Researcher: The target is a VapC family toxin from a type II toxin-antitoxin system of Methanobrevibacter woesei. The site is a largely helical surface, with hydrophobic residues at its centre and several lysines around them. The binder is a 63-residue minibinder.

Target: MIFLDSSYLIALMLKQDRNYKKASDLKTTIFNERIIINNTVLSEVLNSFNKYNSPNLEHNVNNMFKFDIDYLTEQDYKKALTYYRYYNTAINFSDCTILVTMNKYNTDKIVSFDSDFNKIKGIINISF

Starting binder: VPADSPEGRRERRRRLVAEIIRLQDELIAAGDKDVDRFRILSEIQANRDAAGLERLIRRLRAR

Folding the sequences together gives this model.
Amino acid sequence: MIFLDSSYLIALMLKQDRNYKKASDLKTTIFNERIIINNTVLSEVLNSFNKYNSPNLEHNVNNMFKFDIDYLTEQDYKKALTYYRYYNTAINFSDCTILVTMNKYNTDKIVSFDSDFNKIKGIINISF
Amino acid sequence: VPADSPEGRRERRRRLVAEIIRLQDELIAAGDKDVDRFRILSEIQANRDAAGLERLIRRLRAR
């Protein structure tokens, strides 16, 4: 199982993204595995759609809901706050929610172009 | 490796996923604006067996 960060998904869909080719080259490796995202990543990808020249925005948004999505509970946000305090806010709160989902689904594998995940012990960033 | 073994099924899935991604990339390079990248990738995740992936391949080849 692999967690997909928003930076990967955005790069995959945005040809002008500096990571577009790298994201495309990773597809076979990544999509042979089960994939998980959370509602933090969902919101970040949906917010990036203003950069897309897509004639069917609603259809593209609806296709995002076909992924397996961890919809975080209040209890999950309290766990994210525990991570946020542990790292002394050095990891932003949104990324702390990613750690919550990864722990819930027993995965240590992420795909992210954010180098901050490379600093977390026990996490394998496949893009690096 | 026996085709009906867990390893044989994983290997067949790898080949089918690679073919789907190859077809997706060809359609995108040819300027097919109707190819939805997230839809195809999400269908790979929804189709856990070879039959579903083979149906997707036939659909992409018919474009």

How do they meet?

Modeller: All structures and outcomes here are computed predictions, with no binding measurements behind them. The binder's second helix lies across target M13, F31 and F67, while its first runs past target K27 and N32. Each round mutates the baseline, the best design so far.

Researcher: What does R37→W + R39→Y + L41→F do to the binder?

Modeller: R37 hydrogen-bonds to the target's L12 backbone near K15, R39 touches target N63, and L41 meets target K27 and F31. Predicted binding is essentially unchanged, so the start remains the baseline. W37 reaches target F31 and F41 finds target L4, I30 and I35, but binder Q24 loses its hydrogen bond to target K27. Gains and losses may cancel.

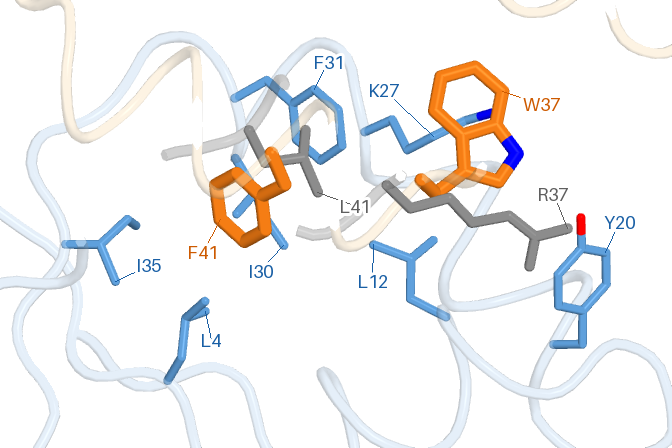
L41→F and R37→W, with old side chains gray, new ones orange, and target residues including L12, K27 and F31 blue. Each close-up shows one of several predicted models, with close polar atoms joined by dashes; the text goes by what most predictions agree on, which may be fewer bonds.

Researcher: And I21→S + Q45→K?

Modeller: I21 rests against target K27 and T28, and Q45 hydrogen-bonds to the target backbone at E33 and I35. This pair comes out far behind in the prediction. No reliable bound arrangement emerges. Serine offers less hydrophobic surface, and lysine cannot both donate and accept hydrogen bonds as glutamine does, so either could be responsible.

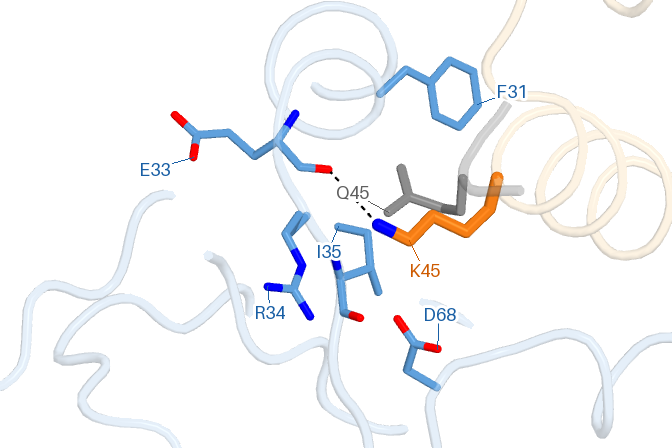
Q45→K beside target F31, E33, R34 and I35.

Researcher: How about D25→M + D36→H?

Modeller: D25 forms a salt bridge with target K27, and D36 a hydrogen bond with target N63. The mutant is much less likely to bind, by the model, and its placement is uncertain. Removing negative charges plausibly suits this lysine-rich site poorly.

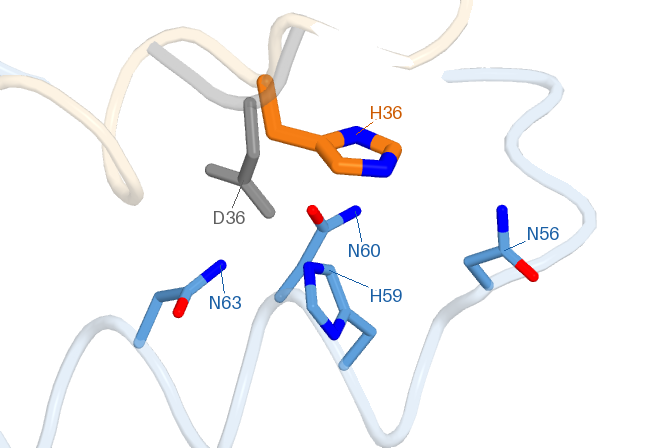
D36→H near target N56, H59, N60 and N63.

Researcher: What happens with I21→L + D25→E + L41→W?

Modeller: All three original residues contact target K27, and L41 also meets target F31. The modelled interaction gets weaker. L21 and E25 preserve their positions' contacts, and W41 spreads over target L9, L12, M13 and F67. The contacts don't readily explain the decline, though binder Q24 again loses its hydrogen bond.

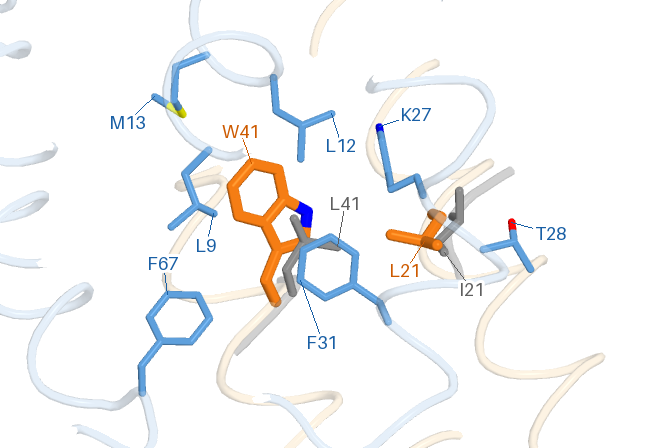
L41→W and I21→L among target L9, K27, F31 and F67.

Researcher: What of I28→E + R37→W?

Modeller: I28 only grazes target K15 and Y20, while R37 holds its positive charge close to that lysine. The pair is predicted to improve binding and becomes the baseline. E28 makes a salt bridge with target K15 and a hydrogen bond with Y20, while W37 lies against target L12, Y20, K27 and F31. Replacing repulsion with attraction probably helps, as may the ring's broad surface, but neither mutation is tested alone.

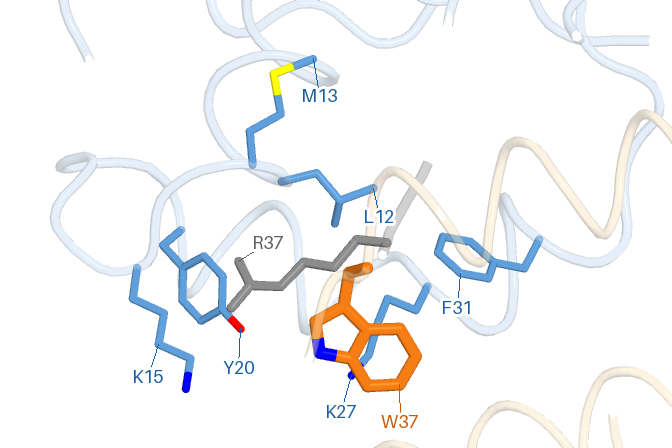
R37→W with target L12, K15, Y20, K27 and F31.

Researcher: From there, what does E28→I + Q45→P + A46→R give?

Modeller: E28 has that salt bridge, Q45 grips the target backbone, and A46 touches target K66. The combination is predicted to be very harmful. The bridge and the glutamine's hydrogen bonds disappear, although R46 bonds to the target's K66 backbone. Those losses likely matter, and proline may also distort the helix.

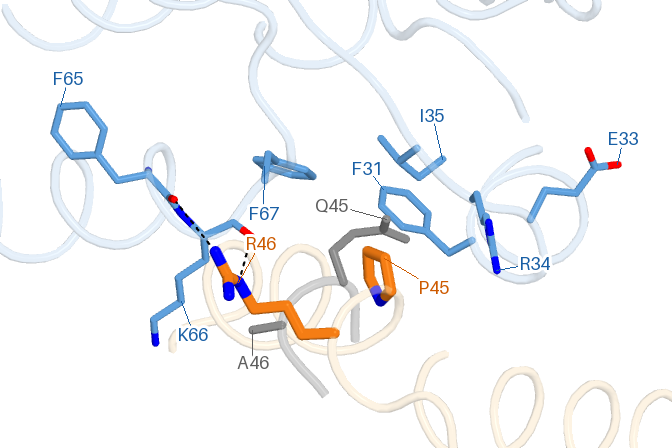
Q45→P and A46→R near target E33, I35 and K66.

Researcher: And V17→I + L41→F?

Modeller: V17 contacts target F31 and N32, and L41 sits against target L12, F31 and F67. The result is about level in the prediction, so the baseline stays. I17 keeps the same partners and F41 adds target L4, L9 and I30, but binder E28 loses its salt bridge, perhaps offsetting the extra packing.

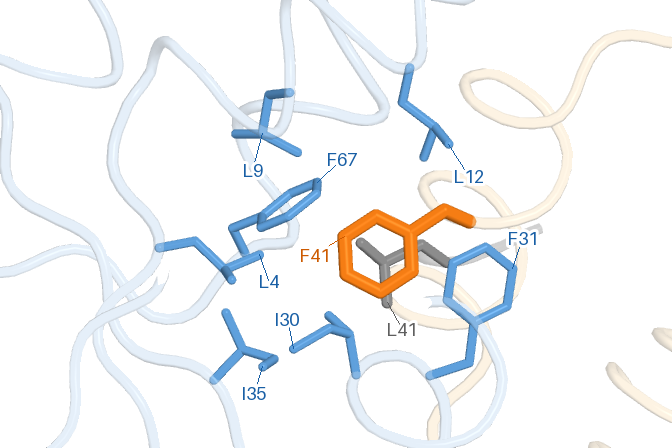
L41→F amid target L4, L9, I30, F31 and F67.

Researcher: How does E28→R + E43→F + Q45→F fare?

Modeller: E28 pairs with target K15, E43 brushes target K66, and Q45 bonds to the target backbone. The modelled interaction gets much weaker. R28 still hydrogen-bonds to target Y20 but puts positive charge beside K15, F43 finds no consistent partner, and F45 gains hydrophobic contacts. These apparently cannot make up for the lost salt bridge and backbone bonds.

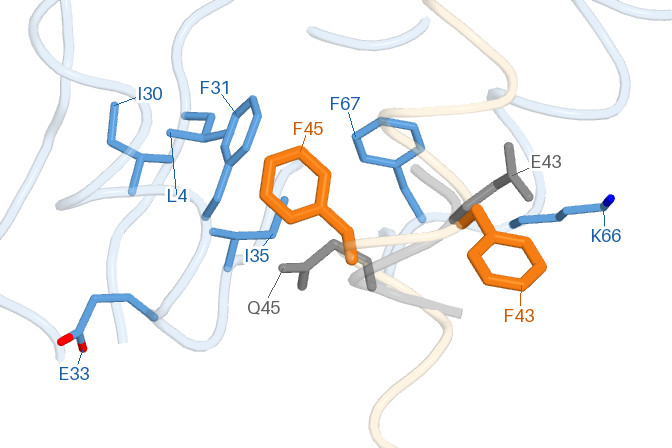
Q45→F and E43→F with target F31, I35, K66 and F67.

Researcher: What about W37→Y + Q45→G?

Modeller: W37 covers target L12, Y20, K27 and F31, and Q45 holds target E33 and I35. This is predicted to impair binding severely, leaving no trustworthy arrangement to inspect. Glycine removes the hydrogen-bonding side chain and tends to loosen helices, which may be the cause, though the smaller ring could contribute.

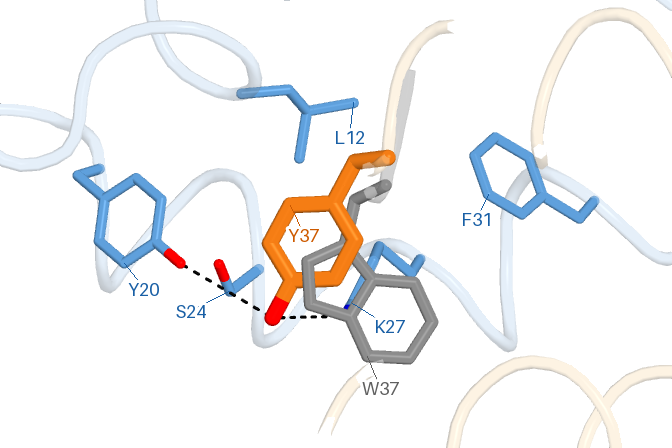
W37→Y beside target L12, Y20, K27 and F31.

Researcher: And I44→R + A46→E?

Modeller: I44 leans on target F31, and A46 on target K66. By the model, this design is far less likely to bind. Both contacts persist, and R44 even hydrogen-bonds to the target backbone at F31 and E33. Binder I21 slips off target F31, but the contacts offer no clear explanation for so large a drop.

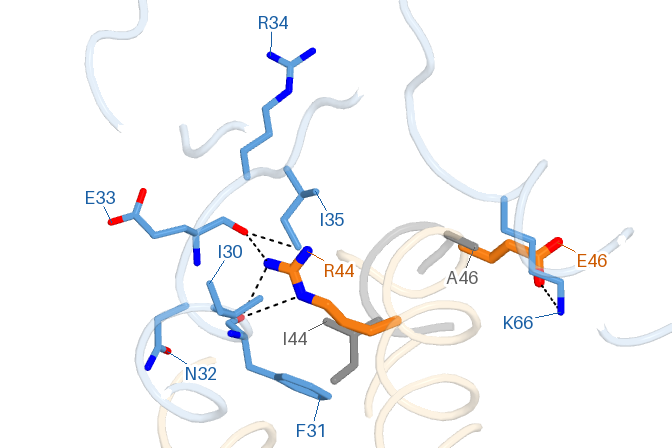
I44→R and A46→E near target F31, E33 and K66.

Researcher: What follows from W37→M + I44→F?

Modeller: Both original residues touch target F31. The mutations are predicted to be strongly harmful. F44 keeps that contact, M37 loses it, and binder Q45 gives up its bonds to the target backbone. A shift in how the helix sits could account for this.

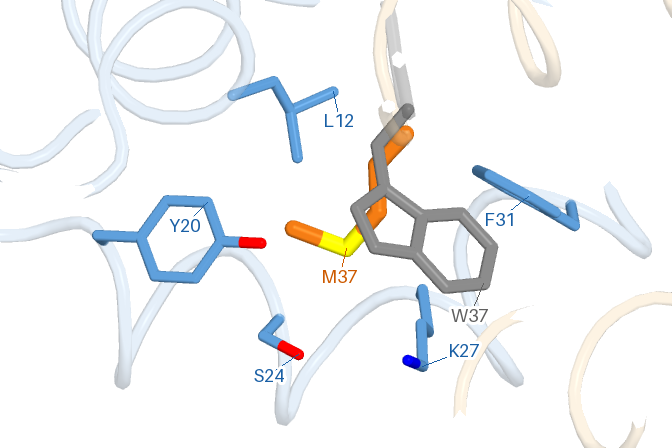
W37→M with target L12, Y20, S24, K27 and F31.

Researcher: How about R14→H + I44→V?

Modeller: R14 scarcely reaches target N32, and I44 rests on target F31. The pair is predicted to be harmless, without enough gain to be kept. H14 settles against target N32 while V44 draws back from F31, suggesting some latitude at both positions.

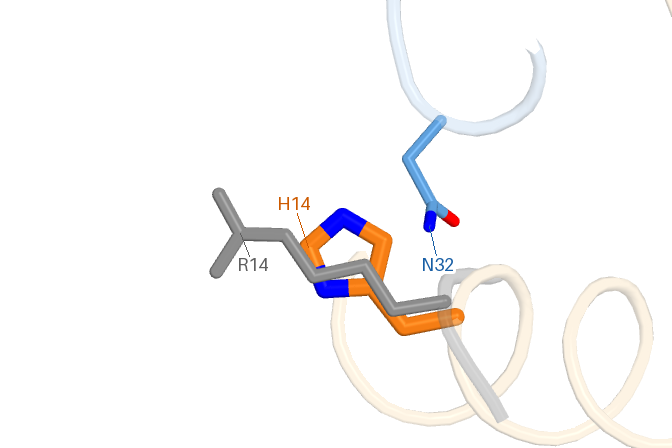
R14→H beside target N32.

Researcher: And I40→W + A46→T?

Modeller: I40 contacts target F31, and A46 target K66. In the prediction, this one falls far behind. Despite being larger, both replacements only skim those partners. Tryptophan may fit poorly, and threonine is less comfortable in a helix than alanine.

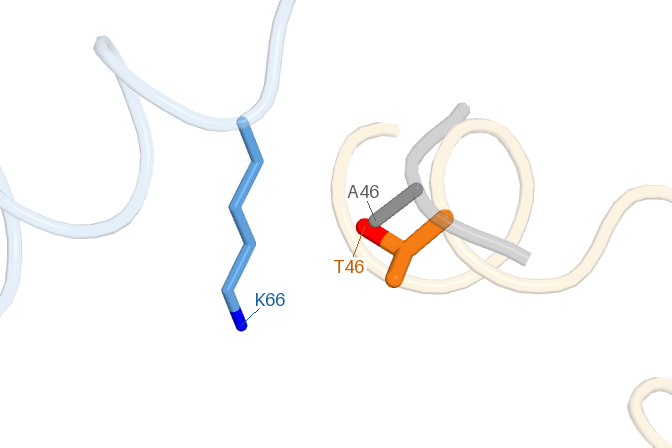
A46→T beside target K66.

Researcher: What does V17→F + D25→E do?

Modeller: V17 meets target F31 and N32, and D25 pairs with target K27. Predicted binding is greatly impaired. The new residues keep those partners, but binder R39 leaves target N63 and binder Q45 loses its bond to target E33. The extra bulk may nudge the binder out of position.

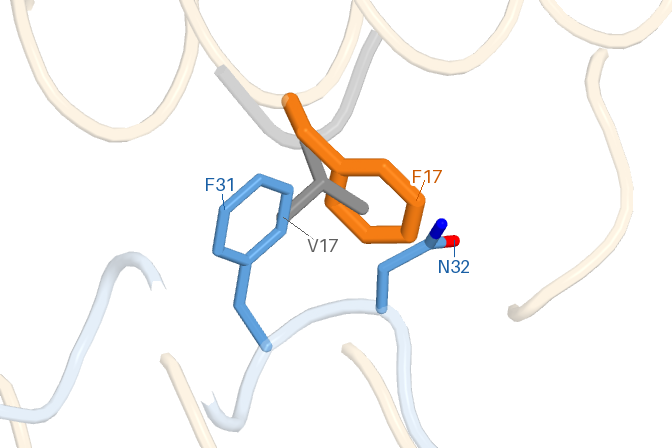
V17→F next to target F31 and N32.

Researcher: What about R14→Y + A46→Y?

Modeller: R14 lies at the fringe of target N32, and A46 against target K66. The modelled interaction hardly changes, and the baseline stands. Each tyrosine contacts its position's existing neighbour, so there seems to be room for rings here but little reward.

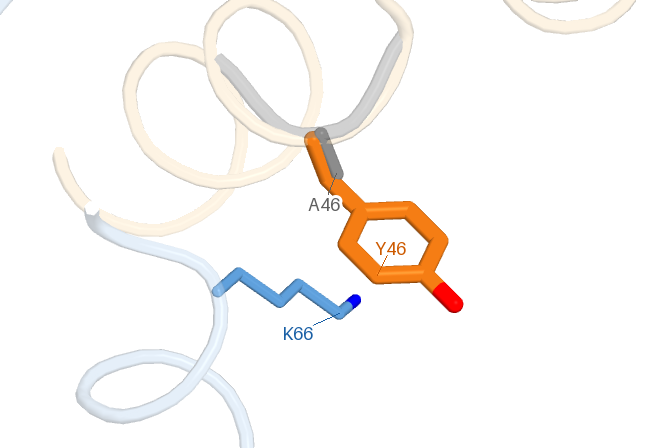
A46→Y next to target K66.

Researcher: And V17→I + F38→L?

Modeller: V17 touches target F31 and N32, while F38 sits among target L9, M13, N60, N63, M64 and F67. This pair comes out ahead in the prediction and is carried forward. I17 keeps its neighbours, L38 retains the hydrophobic ones, and binder S42 gains a hydrogen bond to the target's N63 backbone. Leucine may fit the patch more easily. V17→I appeared earlier in a neutral pair, but that doesn't isolate either contribution.

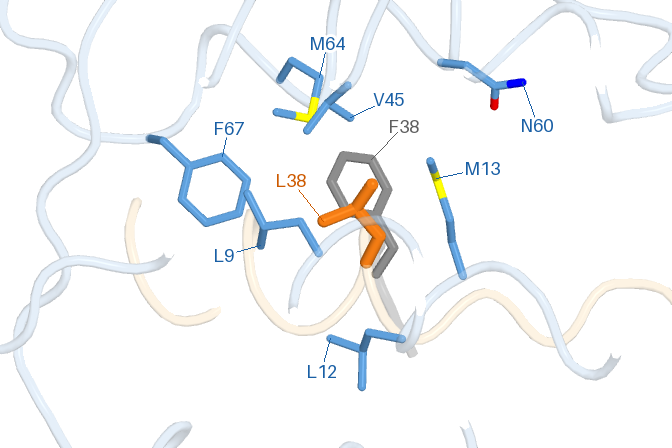
F38→L among target L9, M13, M64 and F67.

Researcher: How does I17→K + I21→Q turn out?

Modeller: Both isoleucines lie against target F31, with target N32 and K27 alongside. The model makes binding far less likely and cannot place the binder with confidence. Polar side chains probably cover that ring poorly, and lysine adds positive charge near a lysine-rich surface.

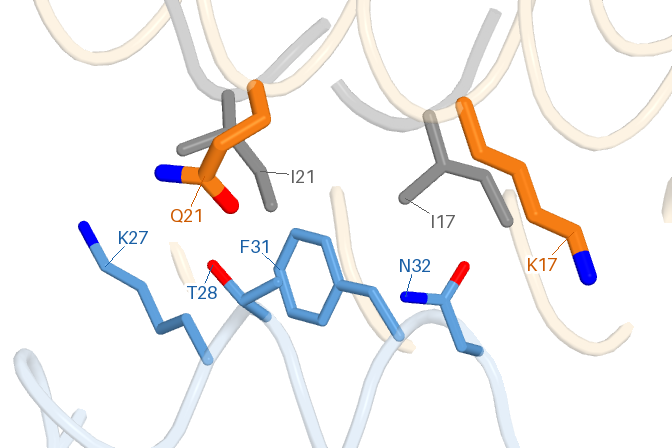
I21→Q and I17→K with target K27, T28, F31 and N32.

Researcher: What of Q24→G + R39→Y + S42→A?

Modeller: Q24 now has no lasting target contact, R39 touches target N63, and S42 bonds to that residue's backbone. The trio is predicted to be helpful and becomes the baseline. G24 remains unengaged, Y39 meets target N63, and A42 nestles against target N63, K66 and F67. Binder E43 gains a salt bridge to target K66, and binder D36 a hydrogen bond to target H59. The helix may seat better, though the credit cannot be divided.

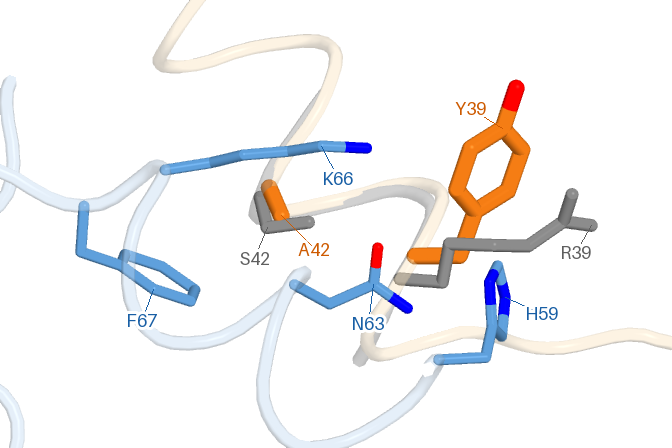
S42→A and R39→Y near target H59, N63, K66 and F67.

Researcher: And I17→T + L38→F?

Modeller: I17 contacts target F31 and N32, and L38 meets target M13, F49, N63, M64 and F67. The modelled interaction weakens. T17 keeps the same neighbours, while F38 exchanges target F49 for L9 and N60. This is consistent with a preference for isoleucine at 17, leucine at 38, or both.

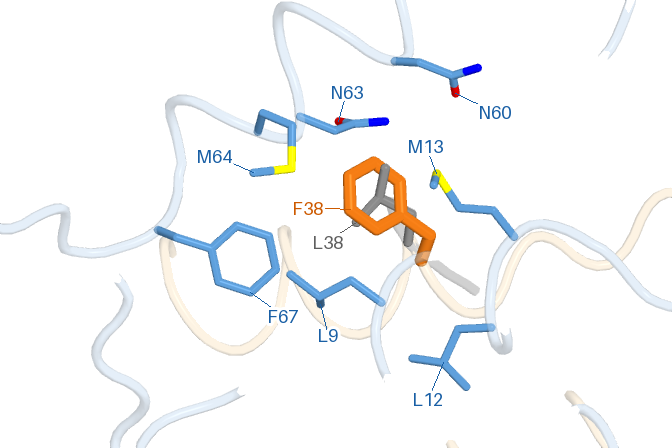
L38→F amid target L9, M13, N60, M64 and F67.

Researcher: Which design is best overall?

Modeller: The one carrying V17→I + Q24→G + I28→E + R37→W + F38→L + R39→Y + S42→A. It comes out far ahead of the start in the prediction, with a confidently modelled interface.

Its sequence: VPADSPEGRRERRRRLIAEIIRLGDELEAAGDKDVDWLYILAEIQANRDAAGLERLIRRLRAR

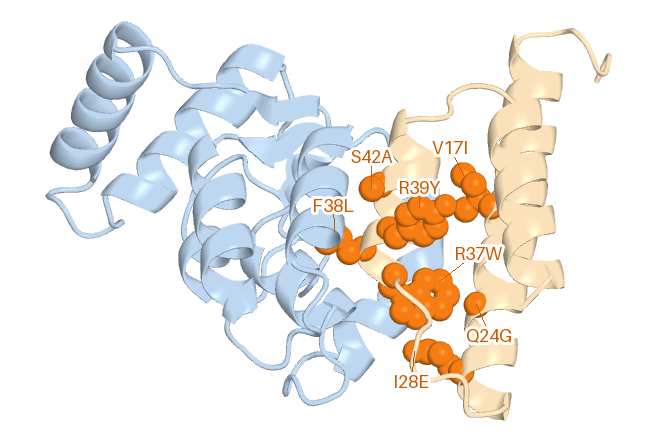
The whole final complex, with the target pale blue, the binder pale orange, and side chains that differ from the start as orange spheres.

Researcher: So what does this target want from a binder?

Modeller: The predictions favor a fitted hydrophobic centre. Binder I17, I21, W37, L41 and I44 surround target F31, while L38 and a small A42 lie against target F67. Around that centre, they favor acidic residues facing lysines: binder D25, E28 and E43 pair with target K27, K15 and K66, respectively. They also favor glutamine at binder position 45, bonded to the target backbone at E33 and I35. Every round that replaces it falls far behind.

Since the mutations come in groups, these preferences are inferences. The predictions argue against polar residues at binder positions 17 and 21, positive charge near target K15, and proline or glycine in the second helix. Bulk needs care too: designs with F41 or Y46 hold level, whereas those with F17, W40, W41 or F44 come out behind, even when the larger side chain reaches more of the target.